Mutants of a 91-residue minibinder against a four helix bundle protein from Cyclobacteriaceae

Target sequence: MKNIIVEKTFEFSIKILDSYFYLQSKHHYKLAEQIVKSGTSIGANVVEAQVAQSLKDFISKLEIASKEARETDYWLSLFDREELLQPFEGYCFLKSEIGEIIKILNSIIISFKRKLKTH

Starting binder sequence: GESPEERAKLREEFFKIIIELLKDLQKDFREARDKYGASSKEKRKEVRDDYKDRLEAYYSAKLMAGGSTSENAKEIEKLVKEILKEIEAFQ

Predicted complex (target, then binder):
Amino acid sequence: MKNIIVEKTFEFSIKILDSYFYLQSKHHYKLAEQIVKSGTSIGANVVEAQVAQSLKDFISKLEIASKEARETDYWLSLFDREELLQPFEGYCFLKSEIGEIIKILNSIIISFKRKLKTH
Amino acid sequence: GESPEERAKLREEFFKIIIELLKDLQKDFREARDKYGASSKEKRKEVRDDYKDRLEAYYSAKLMAGGSTSENAKEIEKLVKEILKEIEAFQ
Repeated sequence: MKNIIVEKTFEFSIKILDSYFYLQSKHHYKLAEQIVKSGTSIGANVVEAQVAQSLKDFISKLEIASKEARETDYWLSLFDREELLQPFEGYCFLKSEIGEIIKILNSIIISFKRKLKTH
Repeated sequence: GESPEERAKLREEFFKIIIELLKDLQKDFREARDKYGASSKEKRKEVRDDYKDRLEAYYSAKLMAGGSTSENAKEIEKLVKEILKEIEAFQ
């Protein structure tokens, strides 16, 4: 088995960069800044979780990644417009993949928190 | 914590939690298999896919904690193989 969350968040971040340049090419500079900041932070926090110094720090990094993923999902939904990301060739991938990323992160976070509470 | 001893101790704490999660997953899957054993082919596939996704998430957490040849790491690999085999047999 592969480290699916690390691979998915990295691939997602690459396509987020493509969406950033696409929005800039359409002169949506401020909107591009919003989605690139939140969208690339997801993978960055997953990488930080890999070097966490405690179980609490591990969960904290994944919670930040989850928060950024939910914000990115919000922007992707809001940007589902002809003048924004609808025509972008990577839009469907981003919208589908963010759902999978959130599902995986929440599964890990919720399960770990429940086990830490019972110990 | 940069000391090798502290990092190894933390990793074994992660592994113990993951073992508990995998045992819970295996139990939950067996209950779902019994509940949906007579359901449609589409519903059985949905159950298999759901539990495969959960299994992958827990294994991602194990891989994030790092490599090890400890008894806990071996137990994780054994449980993952057992659970996957059970899921794939539920056709």

The site on this four helix bundle protein comprised its N-terminal residues M1 to I5, a stretch from Q50 to F58 that included a short loop, and the helix carrying K103, S111, F112 and K115. Helix 1 of the starting binder lay against target L55, F58, F112 and K115, while helix 2 reached from the target's N-terminus to S111 and F112. All structures and outcomes described here were computed, and none was measured. Each mutant was made from, and compared with, the best design up to that point, called the working design.

D24K, in binder helix 1, made predicted binding much weaker. D24 had formed a salt bridge with target K115, and the mutant could not be placed reliably on the target. Reversing the charge probably turned an attraction into a repulsion between lysines.

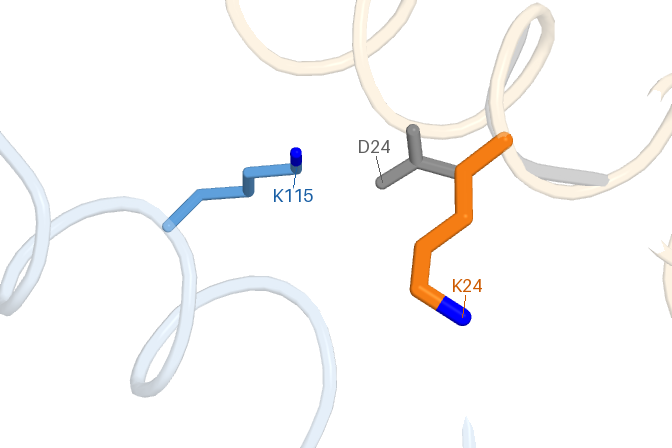
D24K beside target K115, with the old side chain in gray, the new one in orange and the target residue in blue. These views use one predicted model apiece and draw its polar contacts as dashes; a bond that most other predictions lack is treated as absent in the text.

With D53N, in helix 2, the modelled interface deteriorated sharply. The aspartate had paired with target K103 while lying near the like-charged target E100, whereas the asparagine made no lasting contact. The neutral amide apparently gave up the salt bridge without supplying any interaction in its place.

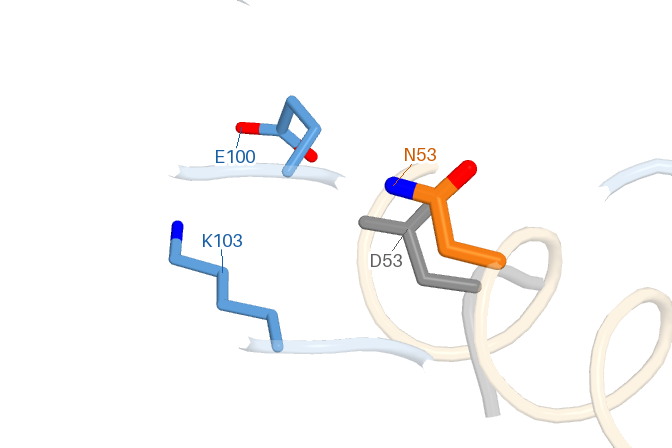
D53N with target E100 and K103.

A57W, also in helix 2, was computed to be unfavorable. The alanine had only grazed target I104, S107 and I108, and the tryptophan rested against K103, I104 and S107. Elsewhere, binder S60 gained contact with target N3, but binder E20 lost its salt bridge to target K115. The bulky ring may have shifted the binder enough to cost more than the added packing returned.

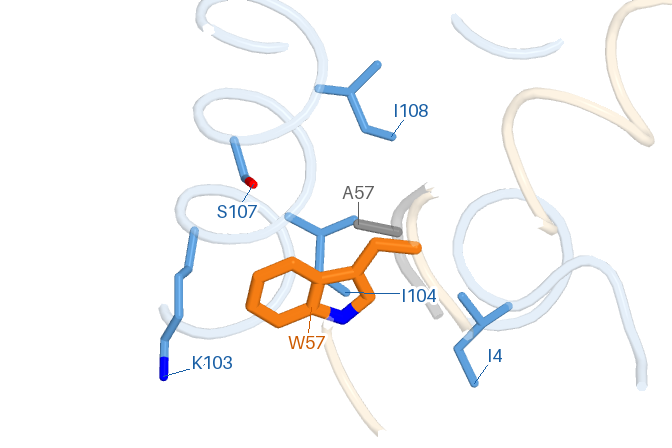
A57W among target I4, K103, I104, S107 and I108.

Predicted binding was far weaker for F14Y, in helix 1. F14 had sat against a hydrophobic patch formed by target L55, F58 and F112, and no dependable complex was obtained with tyrosine. The added hydroxyl was probably hard to accommodate there, since burying a polar group without a hydrogen-bond partner is costly.

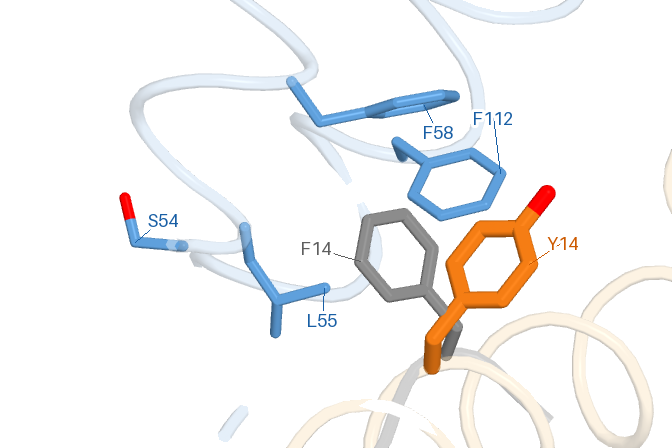
F14Y with target S54, L55, F58 and F112.

F14G+Y58I+S60M was computed to be strongly unfavorable and left the binding geometry uncertain. Glycine removed the side chain that had covered the hydrophobic patch. In helix 2, isoleucine and methionine lacked the hydroxyls of Y58 and S60, which had hydrogen-bonded to target S111 and the backbone of target I4, respectively. Any of these losses could have contributed.

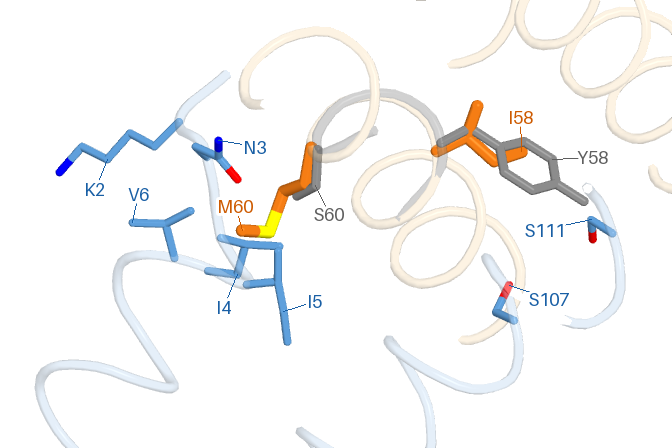
S60M and Y58I with target K2 to V6, S107 and S111.

I17L+L21I+K43T caused a large deterioration in the modelled interface. In helix 1, I17 had contacted target L55, F112, K115 and L116, and L21 had contacted target S111, F112 and K115. K43, in helix 2, had no regular partner on the target. Exchanging leucine and isoleucine preserves hydrophobicity but moves the branch point, which can disturb a close fit. The mutant had no well-defined placement, however, and the effect could not be assigned to one mutation.

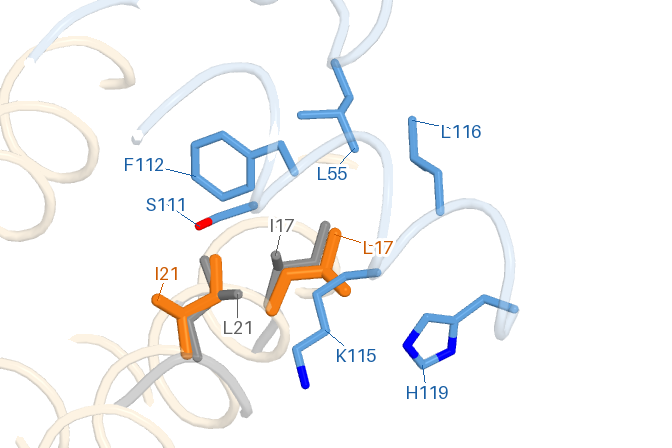
I17L and L21I with target L55, S111, F112, K115, L116 and H119.

For G1R+E13R+I17M, predicted binding was much weaker. G1, at the binder's N-terminus, and E13, in helix 1, had only brushed target Q53 and L55, respectively, while I17 had been well embedded in the interface. A flexible methionine at position 17 was therefore a plausible cause, as was added positive charge near a lysine-rich target. No reliable complex was available to help distinguish these explanations.

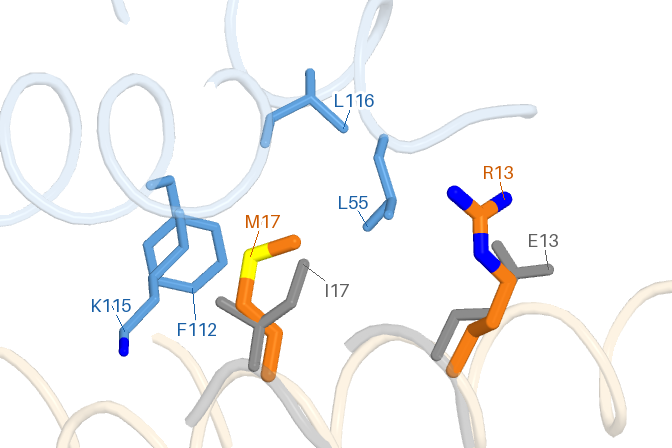
I17M and E13R with target L55, F112, K115 and L116.

Y58F, in helix 2, was computed to be highly unfavorable. The tyrosine had both leaned on target S111 and hydrogen-bonded to it, and with phenylalanine the binder found no convincing position. Because only the hydroxyl was removed, the result suggested that the hydrogen bond mattered and that the ring alone was insufficient.

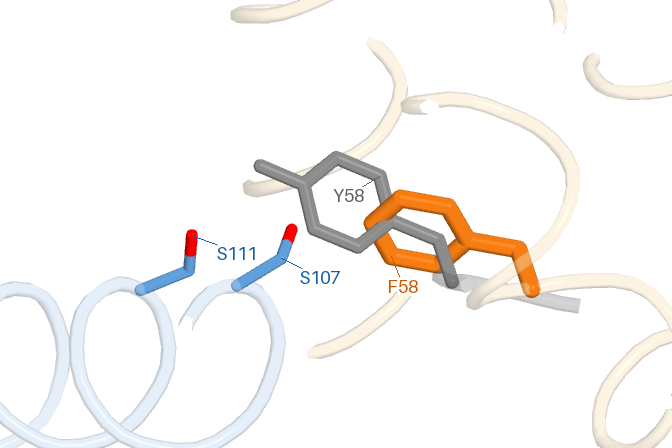
Y58F beside target S107 and S111.

L10Q, early in helix 1, weakened predicted binding. The leucine had lain across target Q53, S54 and L55, but the glutamine only skimmed Q53 and S54, and binder I17 also lost contact with target L55. A polar amide seemed less able to hold this end of the helix against the edge of the hydrophobic patch. The starting sequence remained the working design.

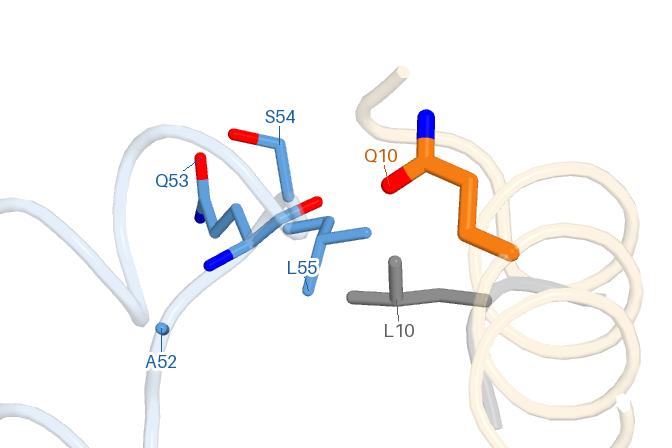
L10Q with target A52, Q53, S54 and L55.

With E2L, in the binder's N-terminal loop, the modelled interface improved greatly. The glutamate had made no persistent contact, whereas the leucine settled against target Q53. Although glutamine has a polar tip, its methylene groups offer a surface for nonpolar packing, which may explain why leucine suited this loop. E2L was carried forward into the working design.

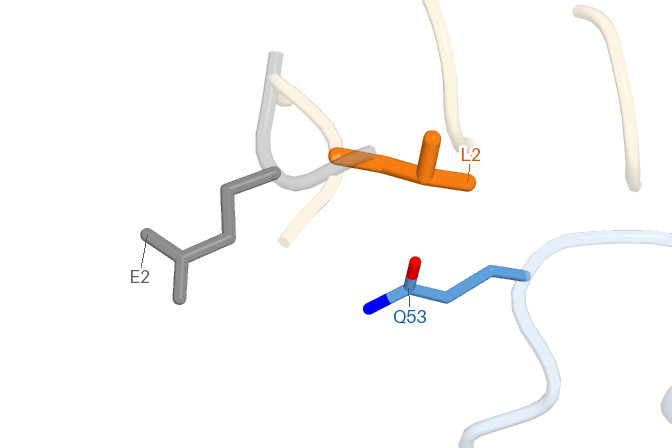
E2L beside target Q53.

L10V, made on that background, gave much weaker predicted binding. Valine retained contact with target Q53 and S54 but did not reach target L55, which binder I17 also ceased to touch. Together with L10Q, this suggested that position 10 needed the length of leucine as well as its hydrophobicity.

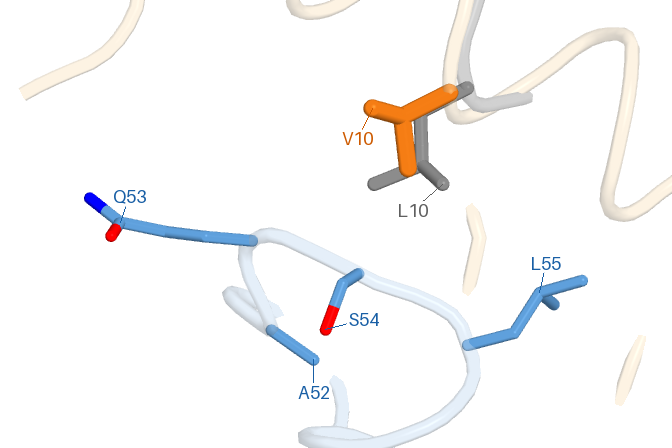
L10V with target A52, Q53, S54 and L55.

The modelled interface of L2T+L10Q+E56M deteriorated severely, and the binder could not be positioned with confidence. The mutations replaced both leucines that met the target loop around Q53, along with a helix 2 glutamate that lay against target M1. L10Q had already been unfavorable alone, and threonine may have surrendered the packing gained at position 2. The contribution of E56M could not be separated.

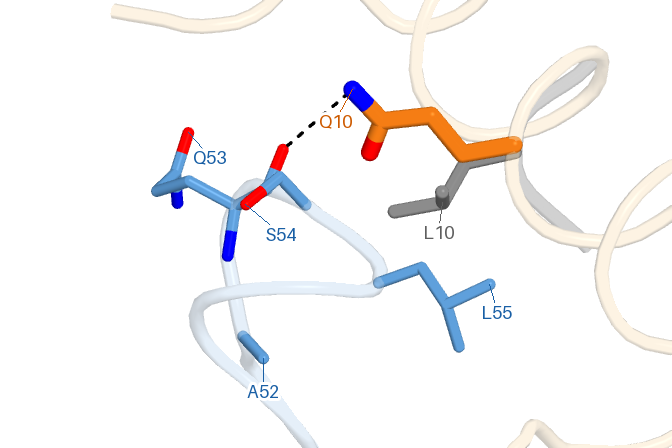
The L10Q mutation of this mutant, with target A52, Q53, S54 and L55.

F14M made predicted binding stronger. The methionine kept contact with target L55 and F58 but not F112. Elsewhere, binder R7 came against target V51 and binder M64 against target L62. Unlike tyrosine or glycine, methionine offered a substantial yet nonpolar side chain, and its flexibility may have let the neighboring helical surfaces seat more closely. The working design now carried E2L+F14M.

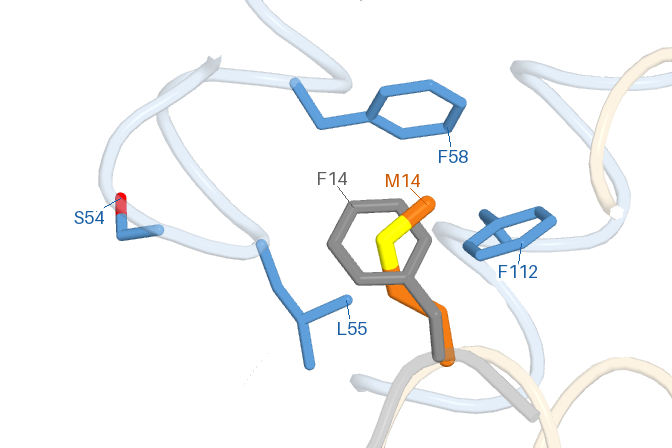
F14M with target S54, L55, F58 and F112.

L21D, in helix 1, was computed to be very unfavorable. The aspartate formed a hydrogen bond to target S111 but lost the leucine's packing against S111, F112 and K115. The hydrogen bonds from binder Y58 to target S111 and from binder E20 to target H119 disappeared, and binder M14 traded target L55 for F112. The new polar contact apparently did not repay these losses or the cost of putting a charge beside target F112.

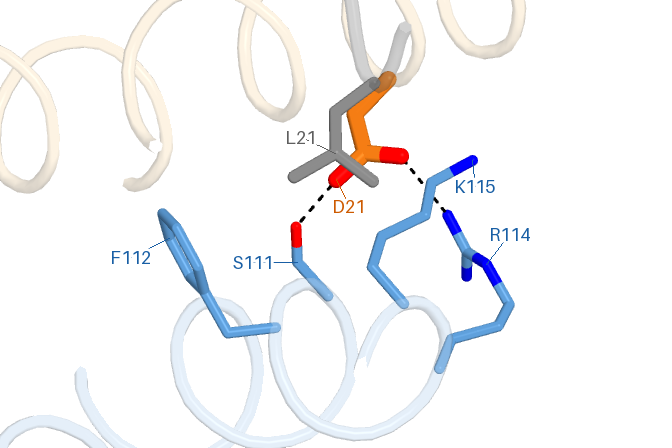
L21D with target S111, F112, R114 and K115.

L21H also left predicted binding far weaker, this time without a trustworthy bound arrangement. Histidine is closer to leucine in bulk than aspartate is, but its ring is flat and polar. Both results were consistent with a need for an aliphatic side chain against target F112 and the hydrocarbon stem of K115.

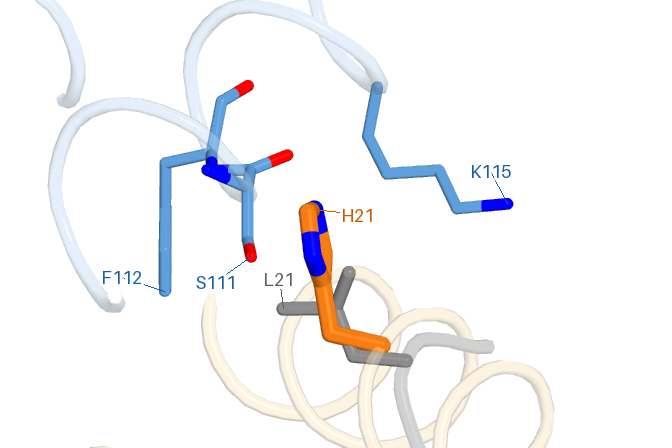
L21H with target S111, F112 and K115.

L21I+D53L+L63E improved the modelled interface. I21 preserved the contacts with target S111, F112 and K115, so isoleucine was tolerated here despite its presence in an earlier unfavorable combination. In the working design, D53 lay near target E100 and no longer formed its salt bridge with K103. Leucine removed that like-charge pairing and packed against target K103 and I104, providing contact that asparagine had not. E63 kept the contact with target N3 but lost the one with K2.

Along helix 2 of this mutant, binder L55, A57 and Y58 also gained contacts with target M1, I108 and S107, respectively. D53L offered a plausible explanation for the improvement, but none of the three mutations was tested alone, so the credit belonged to the set. All three entered the working design.

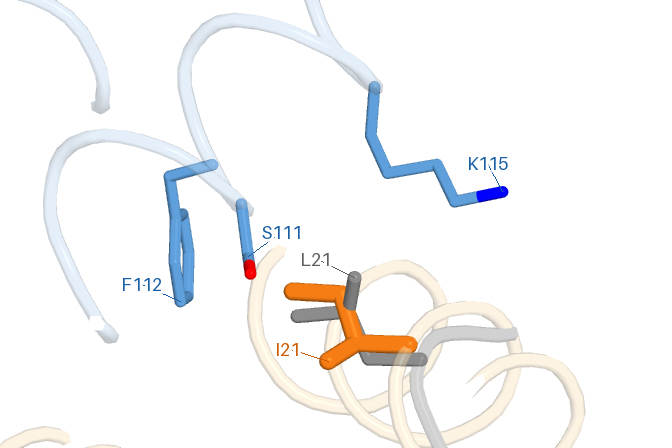
L21I with target S111, F112 and K115.

L84R, in helix 3, left predicted binding essentially unchanged. The leucine had been in marginal contact with target M1, and the longer arginine lay against it more fully. Extra contact at this edge of the site seemed to add little, and the mutation was not retained.

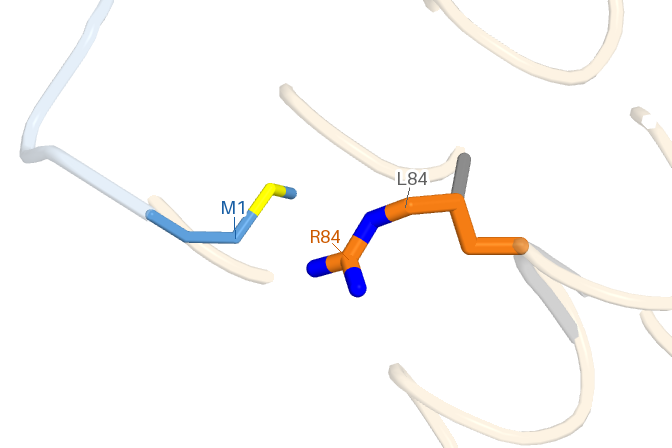
L84R beside target M1.

The best design overall carried E2L+F14M+L21I+D53L+L63E. Its interface was modelled with confidence, and its predicted binding was much stronger than that of the starting design.

Final binder sequence: GLSPEERAKLREEMFKIIIEILKDLQKDFREARDKYGASSKEKRKEVRDDYKLRLEAYYSAKEMAGGSTSENAKEIEKLVKEILKEIEAFQ

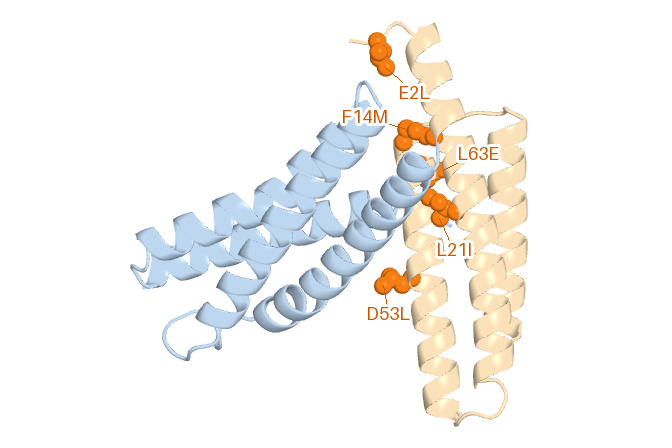
The whole final complex, with the target in pale blue, the binder in pale orange and the side chains that differ from the start as orange spheres.

Taken together, the predictions favored a nonpolar face on binder helix 1, formed by positions 10, 14, 17, 18 and 21, covering target L55, F58 and F112. Leucine was preferred at position 10, where it reached target L55, and methionine ranked above phenylalanine at 14. Position 21 accepted leucine or, in the final combination, isoleucine. Isoleucine remained at 17, although alternatives were tried only alongside other mutations. At the two ends of this face, the predictions favored a leucine at position 2 against target Q53 and an aspartate at 24 opposite target K115.

On helix 2, they favored a tyrosine at 58 to hydrogen-bond with target S111 and a small residue at 57 against target I104 and I108. Leucine at 53 suited target K103 and I104 as part of a combination. The best design also kept binder S60 hydrogen-bonded to the backbone of target I4 and I5, and binder M64 against target I5, Q50, F58 and L62. The changes computed to be worth avoiding were polar groups at positions 10, 14 and 21, a shorter side chain at 10, a positive charge at 24, asparagine at 53, a bulky ring at 57 and removal of the hydroxyl at 58.